# Designing a nanobody against an Azospirillum HNH nuclease domain-containing protein

Target sequence: MSRSKLARRRQRLAKFQDDCCFLCGKPLGIEDGGADAPSTHHFIPLSKGGPCNALTNQVVAHRHCNQMIGDRMPTRKEWRRYLKIMWARGFVDTESDAV

Starting nanobody, numbered sequentially along the chain: QVQLQESGGGSVQAGGSLKLSCAASGRPLSEFTVGWFRQAPGQDREFVATITPVGSTEYADSVKGRFTISRDNAKNTGYLQMNSLKPEDTAVYYCAAINLNLTSSPGSPVYWGQGTQVTVSS

Structure prediction before any mutation:
Amino acid sequence: MSRSKLARRRQRLAKFQDDCCFLCGKPLGIEDGGADAPSTHHFIPLSKGGPCNALTNQVVAHRHCNQMIGDRMPTRKEWRRYLKIMWARGFVDTESDAV
Amino acid sequence: QVQLQESGGGSVQAGGSLKLSCAASGRPLSEFTVGWFRQAPGQDREFVATITPVGSTEYADSVKGRFTISRDNAKNTGYLQMNSLKPEDTAVYYCAAINLNLTSSPGSPVYWGQGTQVTVSS
């Protein structure tokens, strides 16, 4: 996937997070590059069995926040945030999904 | 398509134990992260535990040391062993199969069971 396609995908994903970092909750930077720039964060780390390319394993975080977290598993608060974001992206439980 | 059926709920006295099961059909459970969530009346659905396909686990702080999540891929079943139960553990418990492998065109990332009631009396 080209860099411009990845950047556009990140922009779409960030809108479901109110343009805020998944990890710290503060606003994402507008420009590419730098510590506050949007970066793809793997919700379940790759080293813990998370898939690299799946949209459902991708949220958006500051580059800095993403680097600092290492391969830590998501916390209870992060699981709640993740599910809220997935519901906003159109992911719902299987019995109530009418889309 | 994945269908999930929880079982093993019921009523126990405080300090007791229950083991919940989550039987999957349609697709191998080994393809999913298995989660357990619970919902008490008047409250939001709460994360309890997860186990990834490679066996990595995470628990809510309120259940650490008391609950153990596991899976048996040969039986296509996930489990939640609940020990030292407290009245505040009373809730409907839901199994979830979480598909983290969806790419460019997402389908349903989470399949839910219908829930099983756990009631803990003081």

All structures and outcomes here are computed predictions, and none has been tested by experiment.

## L100K and V110F

Problem: If the L100K, V110F variant were built, would it be expected to bind better than the starting design, the first template?

Solution: Probably not; it is predicted to fall far short. In the template, L100 of CDR3 rests against target I44, P51 and N57 and hydrogen-bonds through its backbone to target T56, while binder V110 only grazes target L83 and D93. The variant cannot be placed reliably. A charge may suit the largely nonpolar surroundings of L100 poorly, but either change could be responsible, and both are dropped.

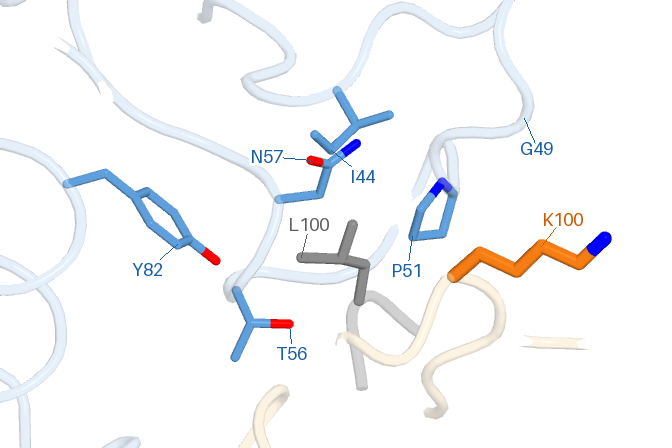
L100K is shown with the old side chain in gray, the new one in orange, and target residues including I44, P51 and N57 in blue. These views use one predicted model apiece and draw its polar contacts as dashes; the text follows the consensus of the predictions, so the two can differ.

## L102G

Problem: Is L102G a gain, a loss or neutral for predicted binding?

Solution: A loss. L102, in CDR3, lies against target T56 and shares a backbone hydrogen bond with target L55. With glycine, no dependable binding arrangement emerges. Removing the side chain probably sacrifices packing and loosens the loop, so the template keeps leucine.

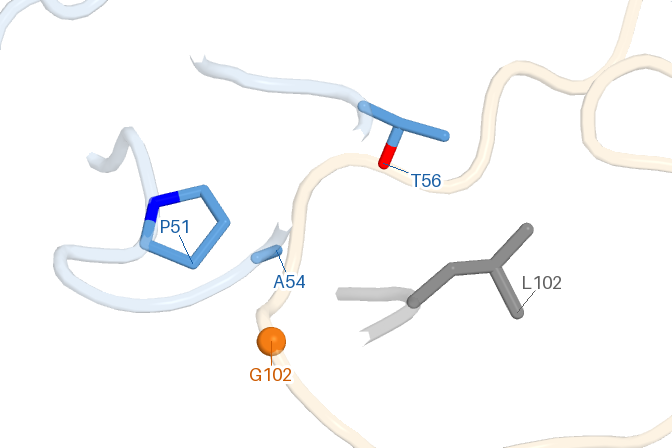
The L102G variant is laid onto the template's pose, beside target P51, A54 and T56.

## P53T

Problem: Will P53T let the modelled binder engage the target more strongly?

Solution: Yes, far more strongly, by prediction. P53, in CDR2, has no consistent contact, and threonine only brushes target G49. Elsewhere, binder I98 gains packing against target Y82. These contacts hardly explain so large an effect, though replacing a rigid proline may let the loop settle better. This variant becomes the template.

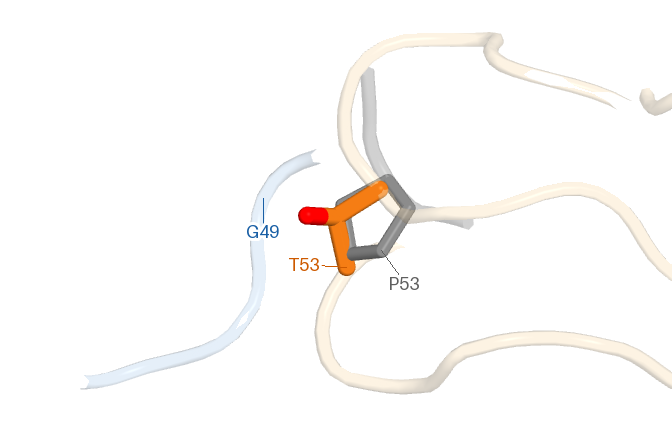
P53T is shown beside target G49.

## N99D

Problem: Should N99D take priority when choosing binders to make?

Solution: There is no particular reason; predicted binding is about the same. Both residues at this CDR3 position hydrogen-bond to target T56 through the backbone, which may be why the added charge matters little. The template keeps N99.

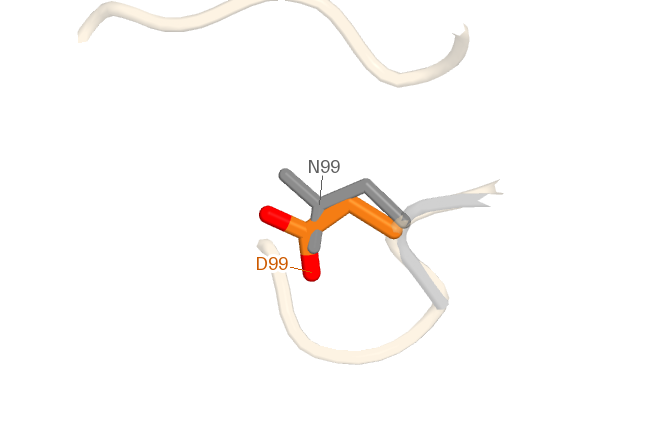
N99D is shown with no target residue near enough to draw.

## T52M

Problem: Would a T52M variant be expected to beat the template at binding?

Solution: Probably not; it is predicted to do far worse. T52, in CDR2, hydrogen-bonds to the backbone of target K48 and sits against target M73. The variant has no trustworthy placement. Methionine lacks the hydroxyl and is longer, so it plausibly loses the bond and crowds the site. T52 stays.

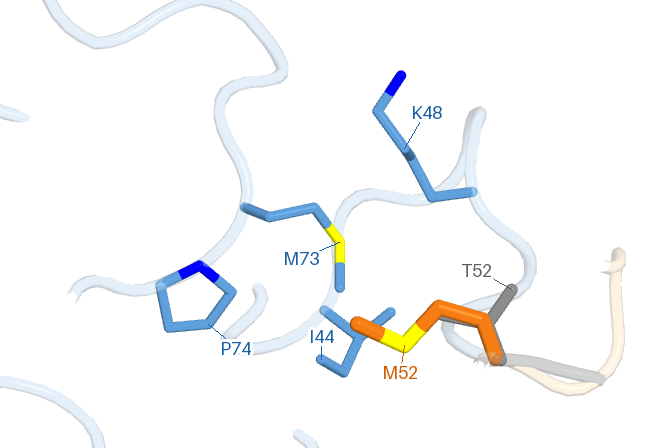
The T52M variant is laid onto the template's pose, among target I44, K48, M73 and P74.

## V54Y

Problem: Does V54Y count as a gain, a loss or neutral for computed binding?

Solution: A large loss. V54, in CDR2, nestles against target loop residues K48 and G49. With tyrosine, the binder's position becomes uncertain, perhaps because an aromatic ring cannot fit so close to the target's backbone. The change is discarded.

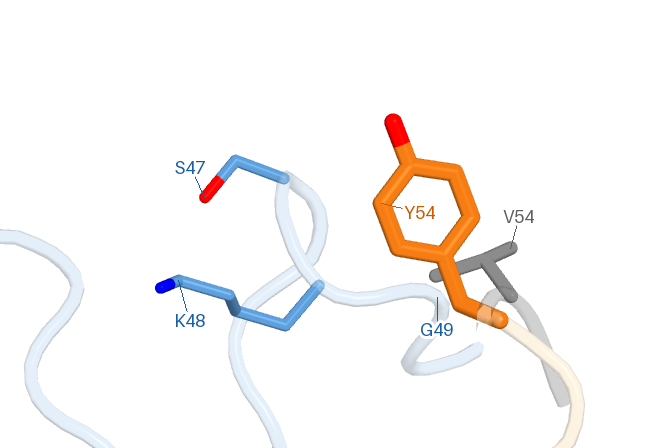
V54Y is shown beside target S47, K48 and G49.

## V54A

Problem: Will V54A give the binder a stronger predicted hold on the target?

Solution: No, a far weaker one is predicted. Alanine trims away the methyl groups with which valine can reach target K48 and G49, and again no reliable complex forms. Since a larger and a smaller residue both fail, the site seems to need something close to valine's size and shape. V54 stays.

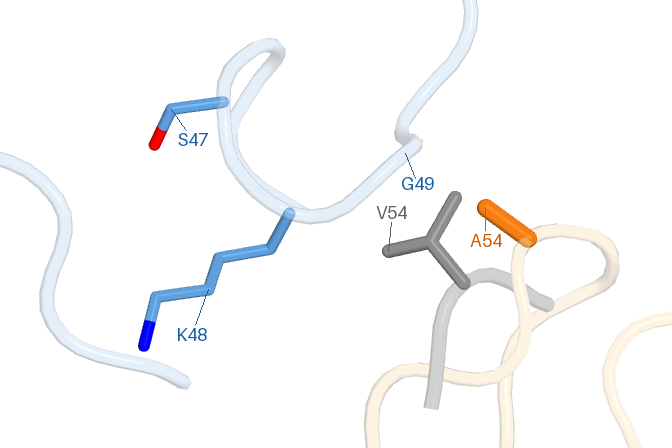
V54A is shown next to target S47, K48 and G49.

## L100I

Problem: Does L100I deserve priority among binders to make?

Solution: No; expected binding falls sharply. Leucine fits against target I44, P51 and N57, whereas the isoleucine variant finds no convincing fit. The two are equal in size and similarly nonpolar, but isoleucine branches nearer the backbone. Shape therefore appears to matter here, and the template keeps L100.

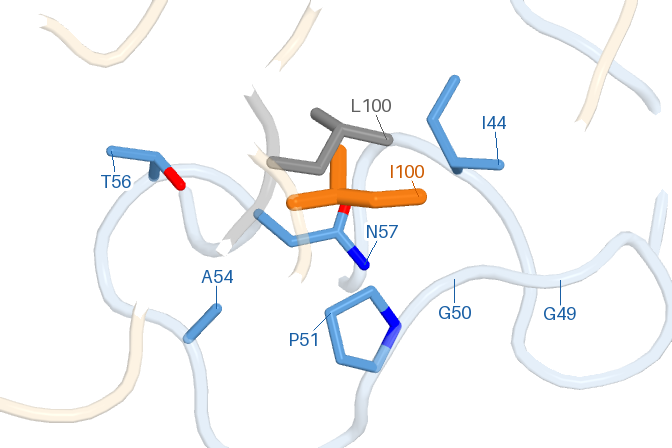
L100I is shown among target residues including I44, P51, T56 and N57.

## P109L

Problem: If built, would the P109L variant be expected to outbind the template?

Solution: Most likely, yes. P109, in CDR3, touches target T56 and M86. Leucine keeps both, reaches target Y82, F91 and V92, and forms a backbone hydrogen bond with target F91. It probably helps by filling a hydrophobic patch and supplying the backbone NH that proline lacks.

Elsewhere, binder D44 and R45 meet target V99, and R45 forms a salt bridge with target D97. Binder I98 and W112 lose contact with target Y82 and L83, respectively. P109L joins P53T in the template.

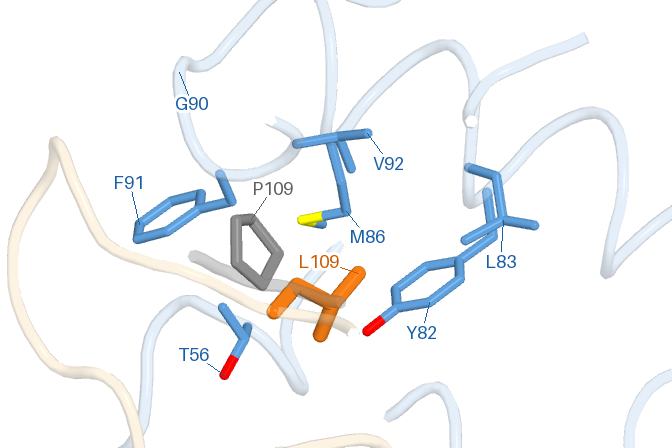
P109L is shown with target residues including T56, Y82, M86, F91 and V92.

## S56W

Problem: For predicted binding, is S56W a gain, a loss or neutral?

Solution: A large loss. S56, in CDR2, leans on target K48, and tryptophan touches target M73 as well. Binder S105, G107 and S108 gain hydrogen bonds to target R89, V92 and T94, while binder D44 and R45 let go of the target's tail. This mixed exchange does not clearly explain the drop, although the bulky ring may shift how CDR2 sits. S56 stays.

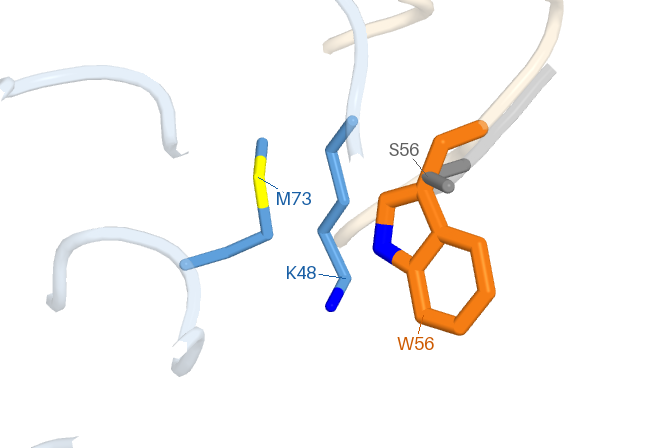
S56W is shown beside target K48 and M73.

## E58S and N99D

Problem: Will E58S and N99D together let the modelled binder engage more strongly?

Solution: Yes, stronger binding is predicted. Position 58, in CDR2, still meets target M73, and position 99 keeps its backbone bond to target T56. Binder L4, N101 and S105 gain hydrogen bonds to target S96, T56 and R89, respectively. The contacts of binder D44 and R45 with the target's tail disappear, so they seem dispensable.

N99D alone is neutral on an earlier template, which hints that the smaller residue at 58 helps, but E58S is not tested by itself. Both changes enter the template.

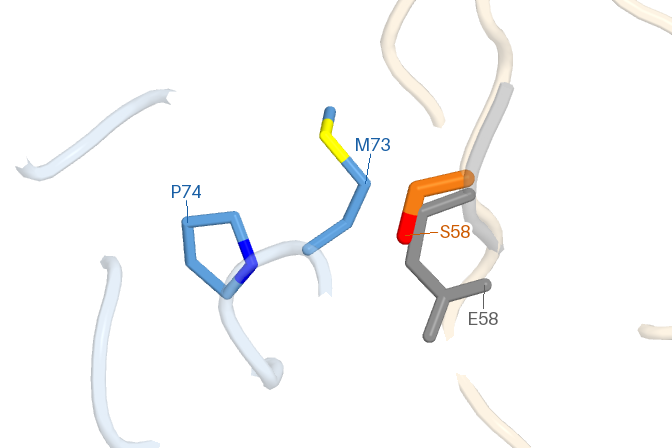
E58S is shown beside target M73 and P74.

## L109P

Problem: Should L109P be prioritized for making?

Solution: No; predicted binding falls. Proline keeps contact with target T56 and M86 but gives up target Y82 and the backbone bond that L109 now makes with target V92. The new hydrogen bonds from binder L4, N101 and S105 also go, while binder T103 and W112 pick up target A54 and L83. The reversal supports the case for leucine's reach and free NH, and L109 stays.

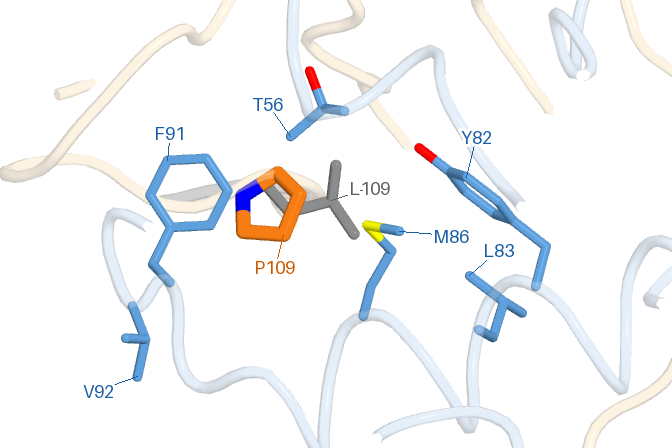
L109P is shown with target residues including T56, Y82, M86 and V92.

## L100R and N101S

Problem: Would a variant with L100R and N101S be expected to surpass the template at binding?

Solution: Probably not; it is predicted to fall far behind. The binder adopts a different pose. Its R100 hydrogen-bonds to the backbone of target G49 in place of leucine's contacts with target I44, P51, T56 and N57. Binder S101 has no lasting contact, whereas N101 bonds to target T56. A poor fit for charge at 100 is plausible, but the two changes are not separated. Neither is kept.

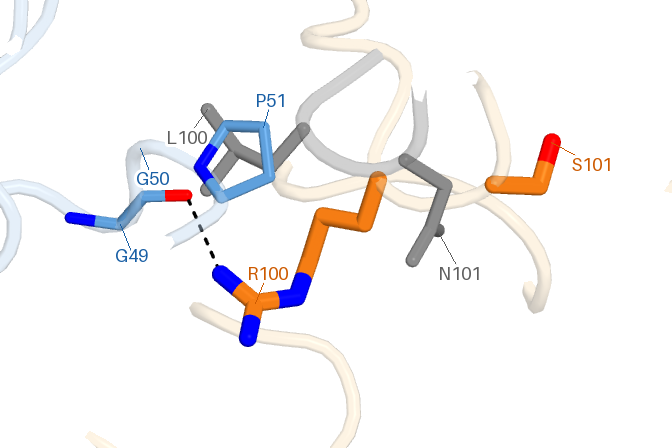
L100R and N101S are shown near target G49, G50 and P51, with the old binder laid onto the new pose.

## S58T

Problem: How should S58T be labelled for computed binding: gain, loss or neutral?

Solution: A large loss. Both residues touch target M73, but F37 in the binder's framework loses its packing on target W79. Threonine's extra methyl, close to the backbone, may nudge the binder away from that aromatic contact. The template keeps S58.

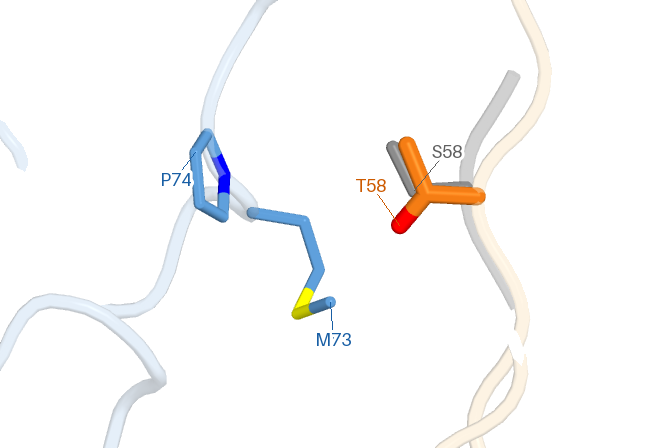
S58T is shown next to target M73 and P74.

## L100S

Problem: Will L100S strengthen the binder's predicted grip?

Solution: No, it is predicted to weaken it greatly. The variant has no well-defined position, and serine is probably too small and polar to replace leucine against target I44, P51 and N57. Every variant that replaces L100 fares far worse, and leucine stays.

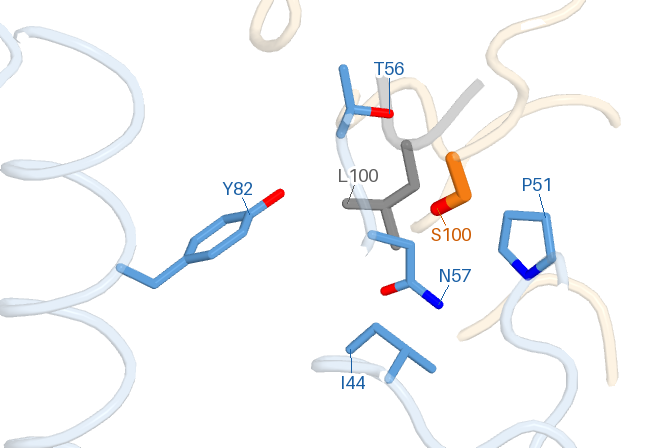
L100S is shown among target I44, P51, T56, N57 and Y82.

## S58I and S108L

Problem: Should the S58I, S108L variant be high on the list to make?

Solution: No; expected binding drops steeply. I58 still touches target M73. In CDR3, S108L trades a hydrogen bond to target T94 for packing against target V92 and D93. Binder W112 loses its backbone bonds with target T94 and S96, and binder L4 its bond to target S96. Branching at 58, disturbed pairing with the target's strand, or both could be the cause. Neither change is kept.

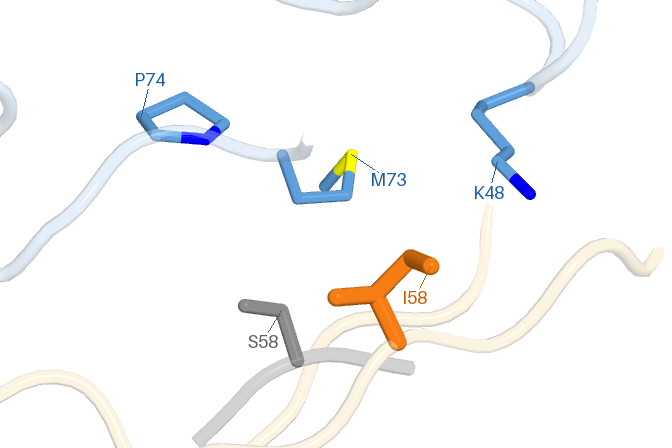
S58I is shown beside target K48, M73 and P74.

## S58G

Problem: If the S58G variant were built, would it be expected to bind better than the template?

Solution: Probably not; they are predicted to be about even. Glycine only skims target M73, which serine rests against. Binder G107 and L109 gain backbone bonds with target G90 and F91, and L109 also packs against that F91, while hydrogen bonds from binder L4, N101 and S105 are lost. Smallness at 58 thus seems to matter more than the hydroxyl. The template is unchanged.

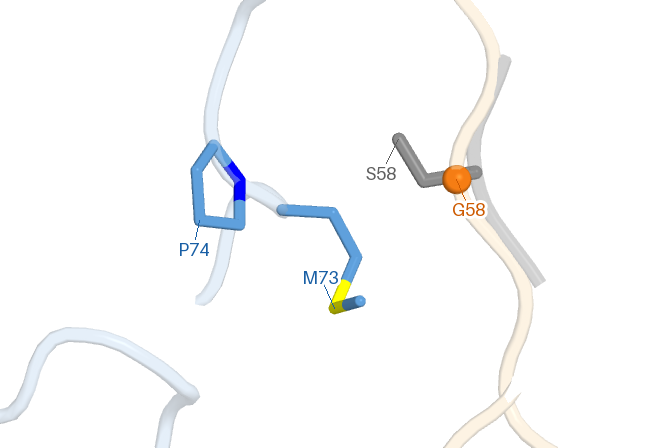
S58G is shown near target M73 and P74.

## P53T, E58S, N99D and P109L together

The best design carries these four changes. Its interface is modelled with confidence, and it is predicted to bind far better than the start.

Final sequence: QVQLQESGGGSVQAGGSLKLSCAASGRPLSEFTVGWFRQAPGQDREFVATITTVGSTSYADSVKGRFTISRDNAKNTGYLQMNSLKPEDTAVYYCAAIDLNLTSSPGSLVYWGQGTQVTVSS

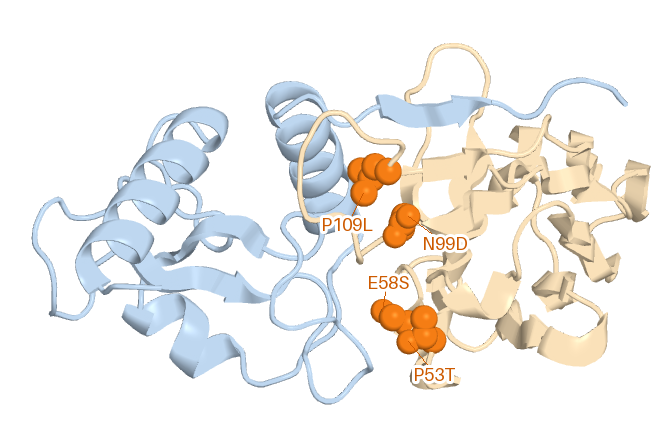
The whole final complex is shown with the target in pale blue, the binder in pale orange, and the side chains that differ from the start as orange spheres.

## What this target wants from a binder

In CDR3, the predictions favor three leucines: L100 against target I44, P51 and N57, L102 against target T56 and F91, and L109 against target T56, Y82 and M86. Binder G107 through W112 pairs by backbone hydrogen bonds with target V92 through S96. Binder position 99 accepts asparagine or aspartate.

In CDR2, they favor compact residues: T52 bonding to the backbone of target K48, threonine over proline at 53, V54 against target K48 and G49, serine at 56, and serine or glycine at 58 near target M73. Binder F37, F47, T50 and I98 gather around target W79 and look worth preserving, though no variant changes them.

The predictions argue against bulk at binder positions 52, 54 and 56, shrinking 54 or 102, branched side chains at 58, proline at 109, and replacing L100, even with isoleucine.